The target was the bacterial CRISPR-associated protein Cas2.

Target sequence: MAIYLITYDLSSEDKDYTSLYSAIENLGNAKRILKSVWLVKVKNLKANDISQSLRSVMDERDLLYVVKNDDLDRQGWMHSSNWQWLKDNTTQL

Starting minibinder: QPPPKYDENGNYTPAEQDKRRHMSVLVGLIKTYMKMVQETDSEKEVERLKAEHLAAVRKEKAAYAARERARQ

Predicted structure:
């Protein structure tokens, strides 16, 4: 199991991106930590595999970045539920 | 420009309905793929599942593109 950070820059503000959000949630245990940033816990796949899957439900103009994000050297200013998700999902690393 | 989402009666256009169906299929393919990949420890099986998933996505995208061309 590994944690990946997913962030995107979507080309249309009036487009319905529900399919993208559903695709991210179907990758595994997922948490939307910022408006355009998600964390997801995934088994057996790497950043390229995640990127290819998500690109299938995105427009060609949409931008996507996926990086493995398991490091405990992390900090920020987020709602407490996001910190709790990280604690719950990184204790087994 | 994006195609119209609603007709003059407030219903989804046929193009919008098909787009939503297409996206639902793609999301479903991802769900099935992730479930099967997470249930195996075999690298060979993971590679097989990746190839099958990519082929299924390609097939659905081609079918959708063909329906869009026919609608014009």
């Amino acid at each position: 199991m590994a944690i990946y950070l997913i962030t995107y820059d979507l080309s249309s503000e009036d487009k319905d991106y529900t399919s993208l959000y559903s695709a991210i949630e179907n990758l595994g245990n997922a948490k939307r930590i910022l408006k355009s940033v998600w964390l997801v816990k995934v088994k057996n796949l790497k950043a390229n595999d995640i990127s290819q899957s998500l690109r299938s439900v995105m427009d060609e103009r949409d931008l996507l970045y996926v990086v493995k994000n398991d490091d405990l050297d992390r900090q920020g200013w987020m709602h407490s539920s996001n910190w709790q998700w990280l604690k719950d999902n990184t204790t087994q690393l | 420009q994006p195609p119209p989402k609603y007709d003059e009666n407030g219903n989804y256009t046929p193009a919008e309905q098909d787009k939503r169906r297409h996206m639902s299929v793609l999301v479903g393919l991802i769900k099935t793929y992730m479930k099967m990949v997470q249930e195996t420890d075999s690298e060979k099986e993971v590679e097989r599942l990746k190839a099958e998933h990519l082929a299924a996505v390609r097939k659905e995208k081609a079918a959708y593109a063909a329906r869009e061309r026919a609608r014009q």

All structures and changes in binding were predicted by computation, and none was checked by measurement.

## Variant 1

Q1N changed a binder loop residue with no stable target contact, and H53F replaced a helix 2 histidine that only grazed target S53. Adding the pair was predicted to make binding much tighter, and this became the working design. F53 packed against target S53, while N1 stayed unengaged. Binder I30 also gained target A23, and binder Q38 gained target K43. The nonpolar ring probably filled the interface better, although neither swap was tested alone.

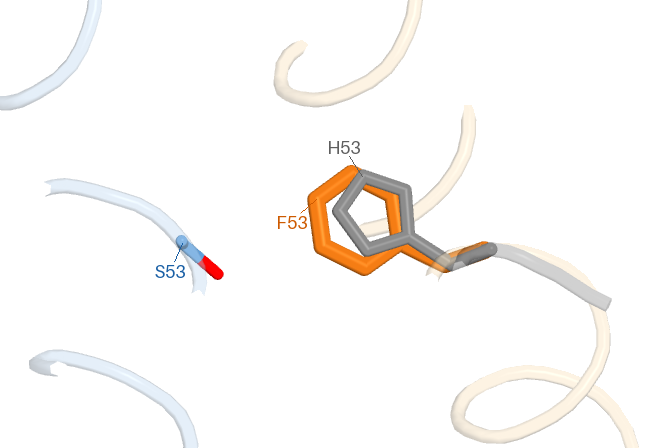
H53F beside target S53, with the old side chain in gray, the new one in orange and target residues in blue. In every panel, a dashed line is a polar contact in that particular model; a bond that most other predictions lack is treated as absent in the text.

## Variant 2

R20L replaced the helix 1 arginine that formed a salt bridge with target D16, and F53Y added a hydroxyl to the ring against target S53. The binder bearing them was predicted to fall far short of the working design. L20 found no lasting partner. Y53 hydrogen-bonded to target S53, but binder I30 and K50 lost contacts. Losing the charge pair and accommodating the hydroxyl may both have been costly.

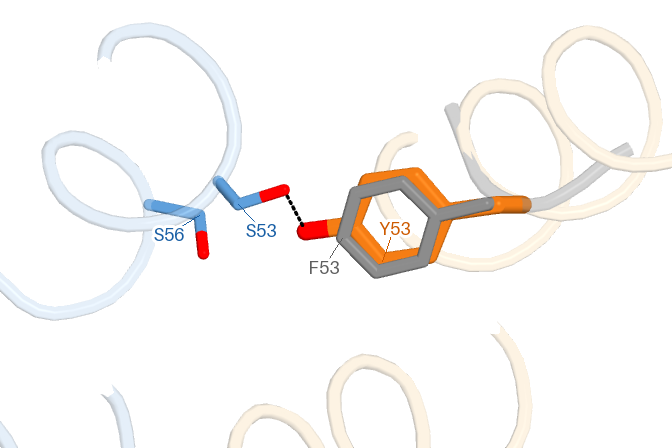
F53Y with target S53 and S56.

## Variant 3

V37I and Q38R lay at the end of helix 1. V37 had touched target N44 and L45, while Q38 had hydrogen-bonded to the backbone of target L27 and K43. For predicted binding, the pair was beneficial and was carried forward. I37 kept the packing and backbone hydrogen bond with target N44 but left L45. R38 bonded to the backbone of target N26 and L27 instead of reaching K43. Arginine plausibly suited the carbonyls at this target helix end, though the swaps' contributions were not separated.

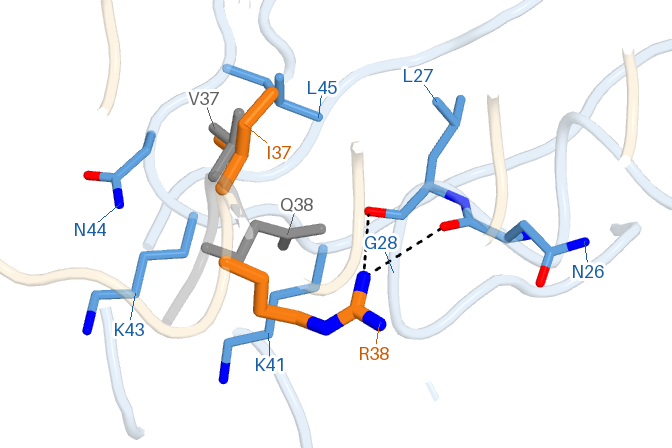
Q38R and V37I among target N26, L27, K43, N44 and L45.

## Variant 4

V46A shortened a helix 2 residue resting on target N44. K50M replaced a lysine that formed a salt bridge with target D49 and hydrogen-bonded to the N44 backbone. With these swaps, computed binding came out weaker than for the working design. A46 still touched target N44 and M50 lay against D49, but the lysine's polar bonds were gone. An uncharged side chain probably served this acidic spot poorly.

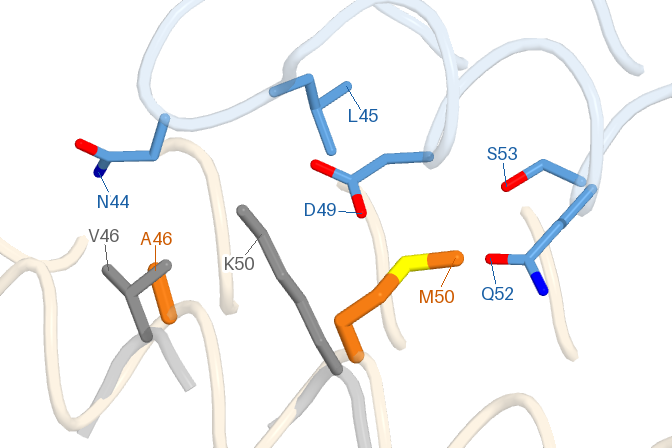
K50M and V46A near target N44 and D49.

## Variant 5

I30F enlarged a helix 1 residue packed against target A23 and S53, and F53W enlarged the ring that also met target S53. Here the swaps sharply lowered predicted binding. The binder could not be placed reliably, so its contacts were unknown. Crowding around the same small target residue was a plausible cause.

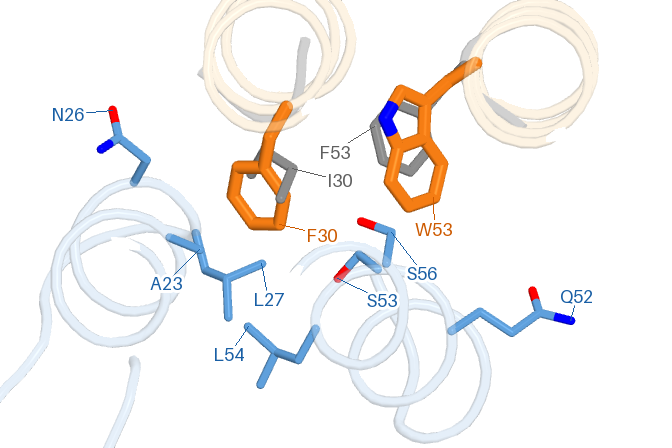
I30F and F53W near target A23 and S53.

## Variant 6

K50R changed the lysine bonded to target D49 and N44, and F53Y again altered the ring on target S53. The prediction flagged a steep drop in affinity. R50 kept the salt bridge but lost the packing on target D49 and the bond to N44. Y53 hydrogen-bonded to target S53 while binder I30 lost target A23, as in variant 2. That repetition suggested the hydroxyl disturbed nearby packing, though R50 may have shared the blame.

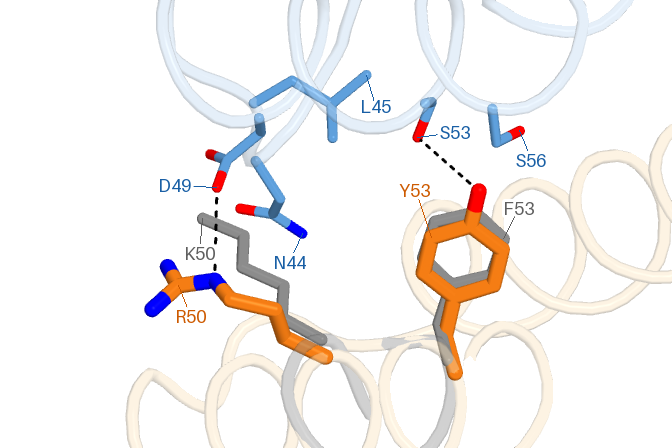
K50R and F53Y with target N44, D49 and S53.

## Variant 7

L26M changed a helix 1 leucine on target V57, and L54I changed a helix 2 leucine on target Q52. Adding them was expected to leave binding about the same, and they were not kept. M26 reached target S56 as well as V57, while I54 only brushed Q52. Binder R38 and K61 lost hydrogen bonds to target L27 and S56, respectively. These similarly sized hydrophobic residues seemed tolerated, or their effects cancelled.

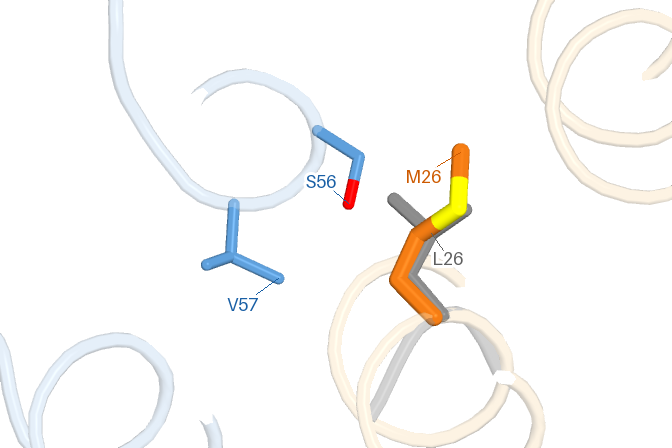
L26M beside target S56 and V57.

## Variant 8

R20Y replaced the partner of target D16, and K61Q replaced a helix 2 lysine that lay against target S56 and hydrogen-bonded to its backbone. The binder bearing both badly underperformed the working design in the prediction. No dependable binding arrangement emerged. Each swap removed a positive charge from an established contact, so either could have been responsible.

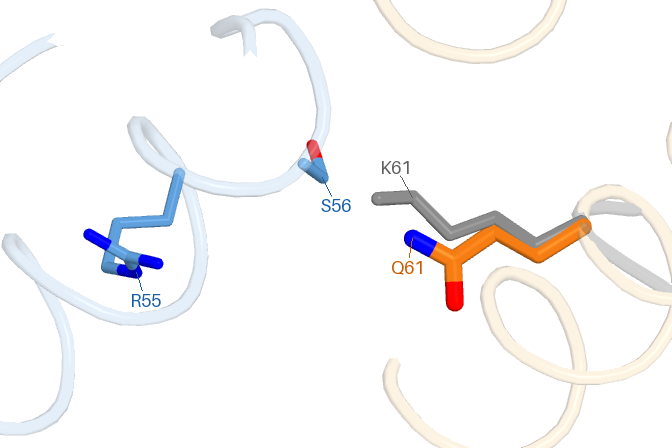
K61Q near target R55 and S56, with the variant overlaid on the earlier design's pose.

## Variant 9

K19R changed a helix 1 lysine close to the like-charged target K15, and L26W enlarged the leucine on target V57. For modelled binding, the combination was detrimental. R19 had no consistent contact. W26 left target V57, packed on S56 and hydrogen-bonded to the S53 backbone, while binder K61 lost its hold on target S56. The bulky indole may have displaced that lysine.

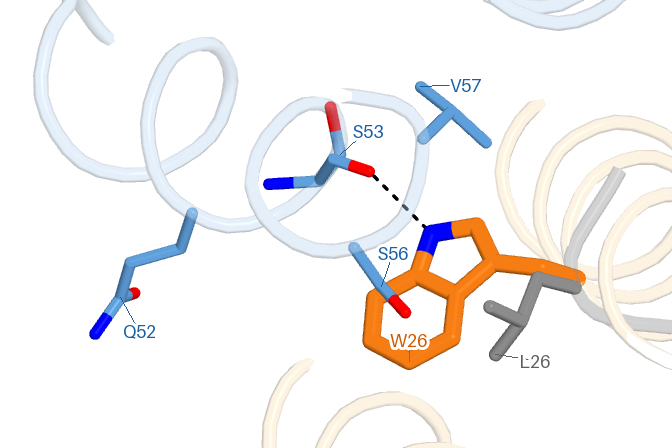
L26W among target S53, S56 and V57.

## Variant 10

L54H replaced the leucine on target Q52, and V57R replaced a helix 2 valine that scarcely reached target S56. With these, predicted binding came out far weaker than for the working design. H54 packed against and hydrogen-bonded to target Q52. R57 lay on target S56, where binder K61 lost its packing. The contacts did not explain so large a drop, although partly burying polar groups may have contributed.

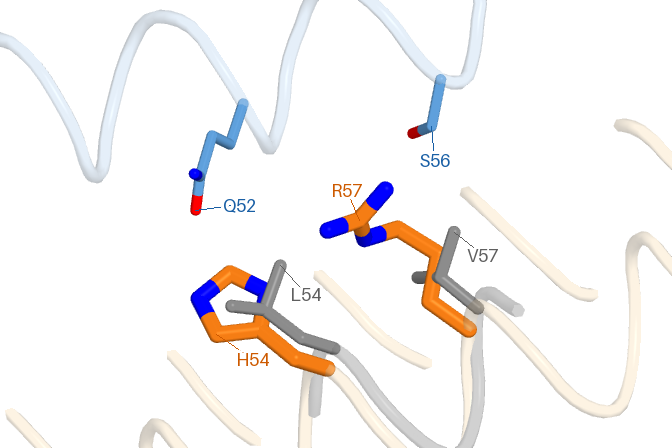
L54H and V57R with target Q52 and S56.

## Variant 11

V27L lengthened a helix 1 residue on target S19, and K50R again changed the lysine bonded to target D49 and N44. Here the pair greatly lowered expected binding. The modelled placement was too uncertain to assign contacts. Leucine may have been too large, but K50R had also featured in variant 6's decline.

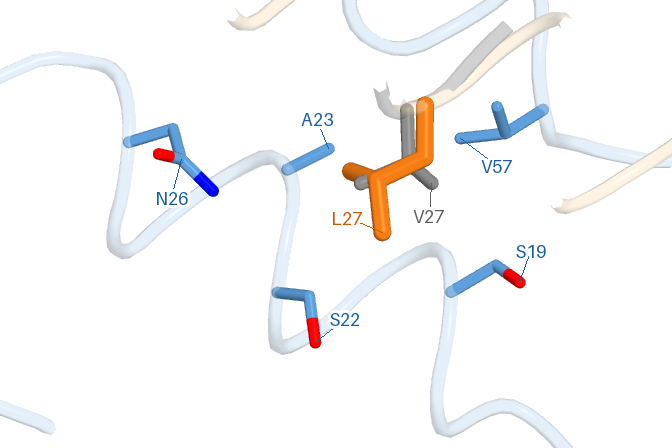
V27L near target S19, S22 and A23.

## Variant 12

L54V, V57F and K61L all fell along helix 2, where L54 had packed on target Q52, V57 had skimmed target S56 and K61 had bonded to the S56 backbone. Predicted affinity was marked far down. No trustworthy complex was obtained. Shortened packing, a crowding ring and the missing lysine amine were all possible causes.

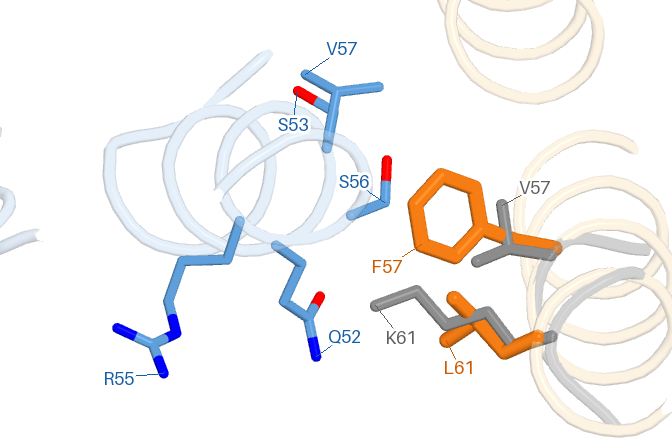
K61L and V57F near target R55, S56 and V57, with the variant overlaid on the earlier design's pose.

## Variant 13

R38I replaced the arginine bonded to the backbone of target N26 and L27, and K61R changed the lysine on target S56. Adding them was predicted to weaken binding. I38 made only glancing contact with target L27, K43 and N44, as did R61 with target R55 and S56. Isoleucine's side chain cannot donate hydrogen bonds, and arginine apparently could not reproduce the lysine's fit despite sharing its charge.

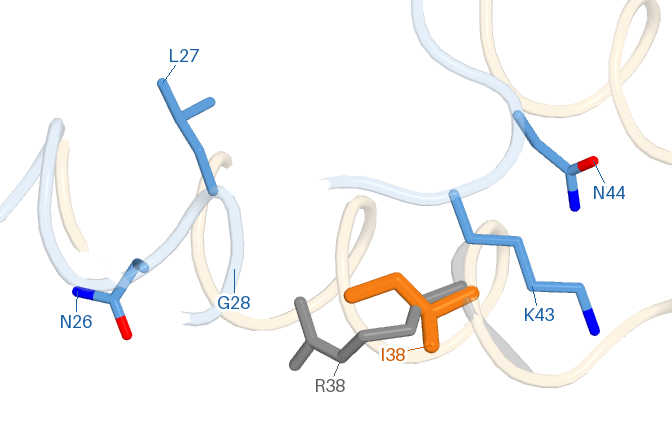
R38I among target N26, L27, K43 and N44.

## Variant 14

K19Y replaced the lysine near target K15, K31R changed a helix 1 residue on target N26, and E47R reversed a helix 2 charge with no regular target contact. The binder bearing all three was predicted to outperform the working design and took its place. Y19 hydrogen-bonded to target K15, R31 stayed on target N26, and R47 remained unengaged. Binder M23 regained packing on target S19, while binder R38 lost its bond to target L27. Trading repulsion for a hydrogen bond was a likely benefit, but no swap was isolated.

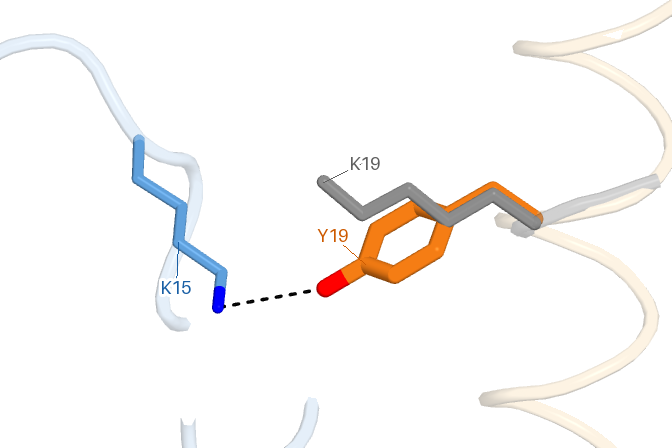
K19Y beside target K15.

## Variant 15

I37V and V46A each shortened a binder side chain packed on target N44. For computed binding, this was strongly detrimental. V37 kept its backbone hydrogen bond but shifted its packing to target L45, and A46 lost steady contact. Binder I30 moved from target A23 and S53 to V57, and binder R38 lost target N26. Trimming both supports around target N44 may have let the binder slip.

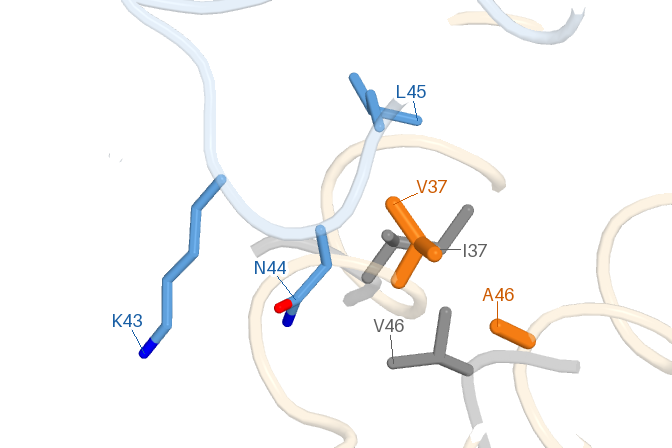
I37V and V46A around target K43, N44 and L45.

## Variant 16

P14E changed an early helix 1 residue with no persistent target contact, and L54M changed the leucine on target Q52. With them, predicted binding came out about equal to the working design, which was retained. E14 stayed unengaged and M54 packed on target Q52. Methionine apparently supplied much the same nonpolar surface as leucine.

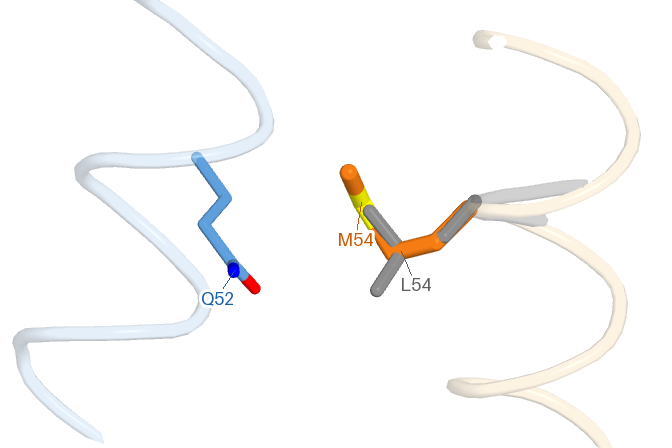
L54M beside target Q52.

## Variant 17

V46A and K50M revisited the binder residues at target N44 and D49, joined by K59E at a helix 2 position without a stable target contact. Here the swaps lowered predicted binding and were not kept. A46 and M50 packed as in variant 4, E59 found no partner, and binder I30 again lost target S53. Binder R47 took over the salt bridge to target D49 and the bond to the N44 backbone, yet this seemingly did not make up for the losses.

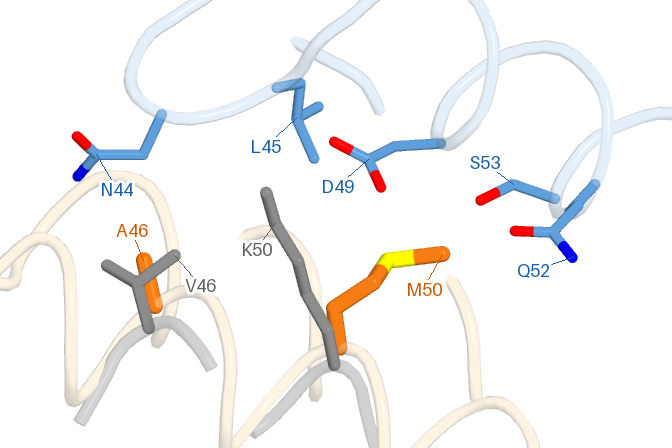
K50M and V46A with target N44, D49 and S53.

## The final design

Variant 14 was the best overall and was predicted to bind far better than the start. It carried Q1N, K19Y, K31R, V37I, Q38R, E47R and H53F, and its interface was modelled with confidence.

Final sequence: NPPPKYDENGNYTPAEQDYRRHMSVLVGLIRTYMKMIRETDSEKEVRRLKAEFLAAVRKEKAAYAARERARQ

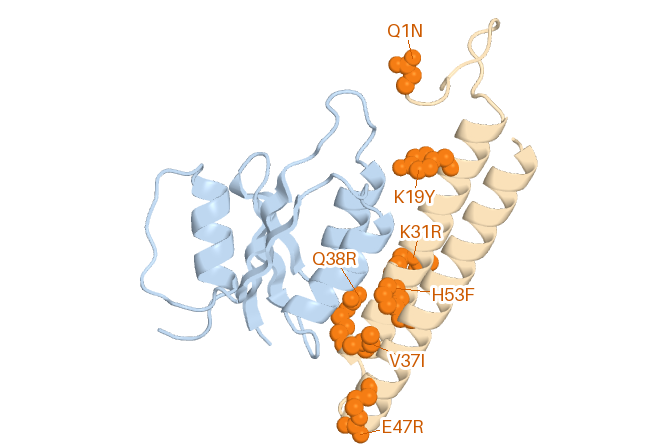
The whole final complex, with the target in pale blue, the binder in pale orange and side chains that differ from the start as orange spheres.

## What the predictions favored

The predictions favored a closely fitted nonpolar face. Binder M23, L26, V27, I30 and M34 covered target S19, A23, L27, L45, S53 and V57. Binder F53 rested on target S53, binder L54 on target Q52, and binder I37 and V46 on target N44. Methionine appeared acceptable at binder positions 26 and 54.

Around that face, the favored design had specific polar partners: binder R20 for target D16, D41 for target K43, K50 for target D49 and N44, R38 for the target N26 backbone, and K61 for the target S56 backbone. An uncharged hydrogen-bonding residue at binder position 19 appeared to suit target K15.

Since swaps were always combined, the cautions remained inferences. The predictions argued against extra bulk at binder positions 26, 27, 30 and 57, tyrosine or tryptophan at 53, and alanine at 46. They also disfavored replacing binder R20, R38, K50 or K61, even with arginine for lysine. A new hydrogen bond alone was no assurance of better predicted binding.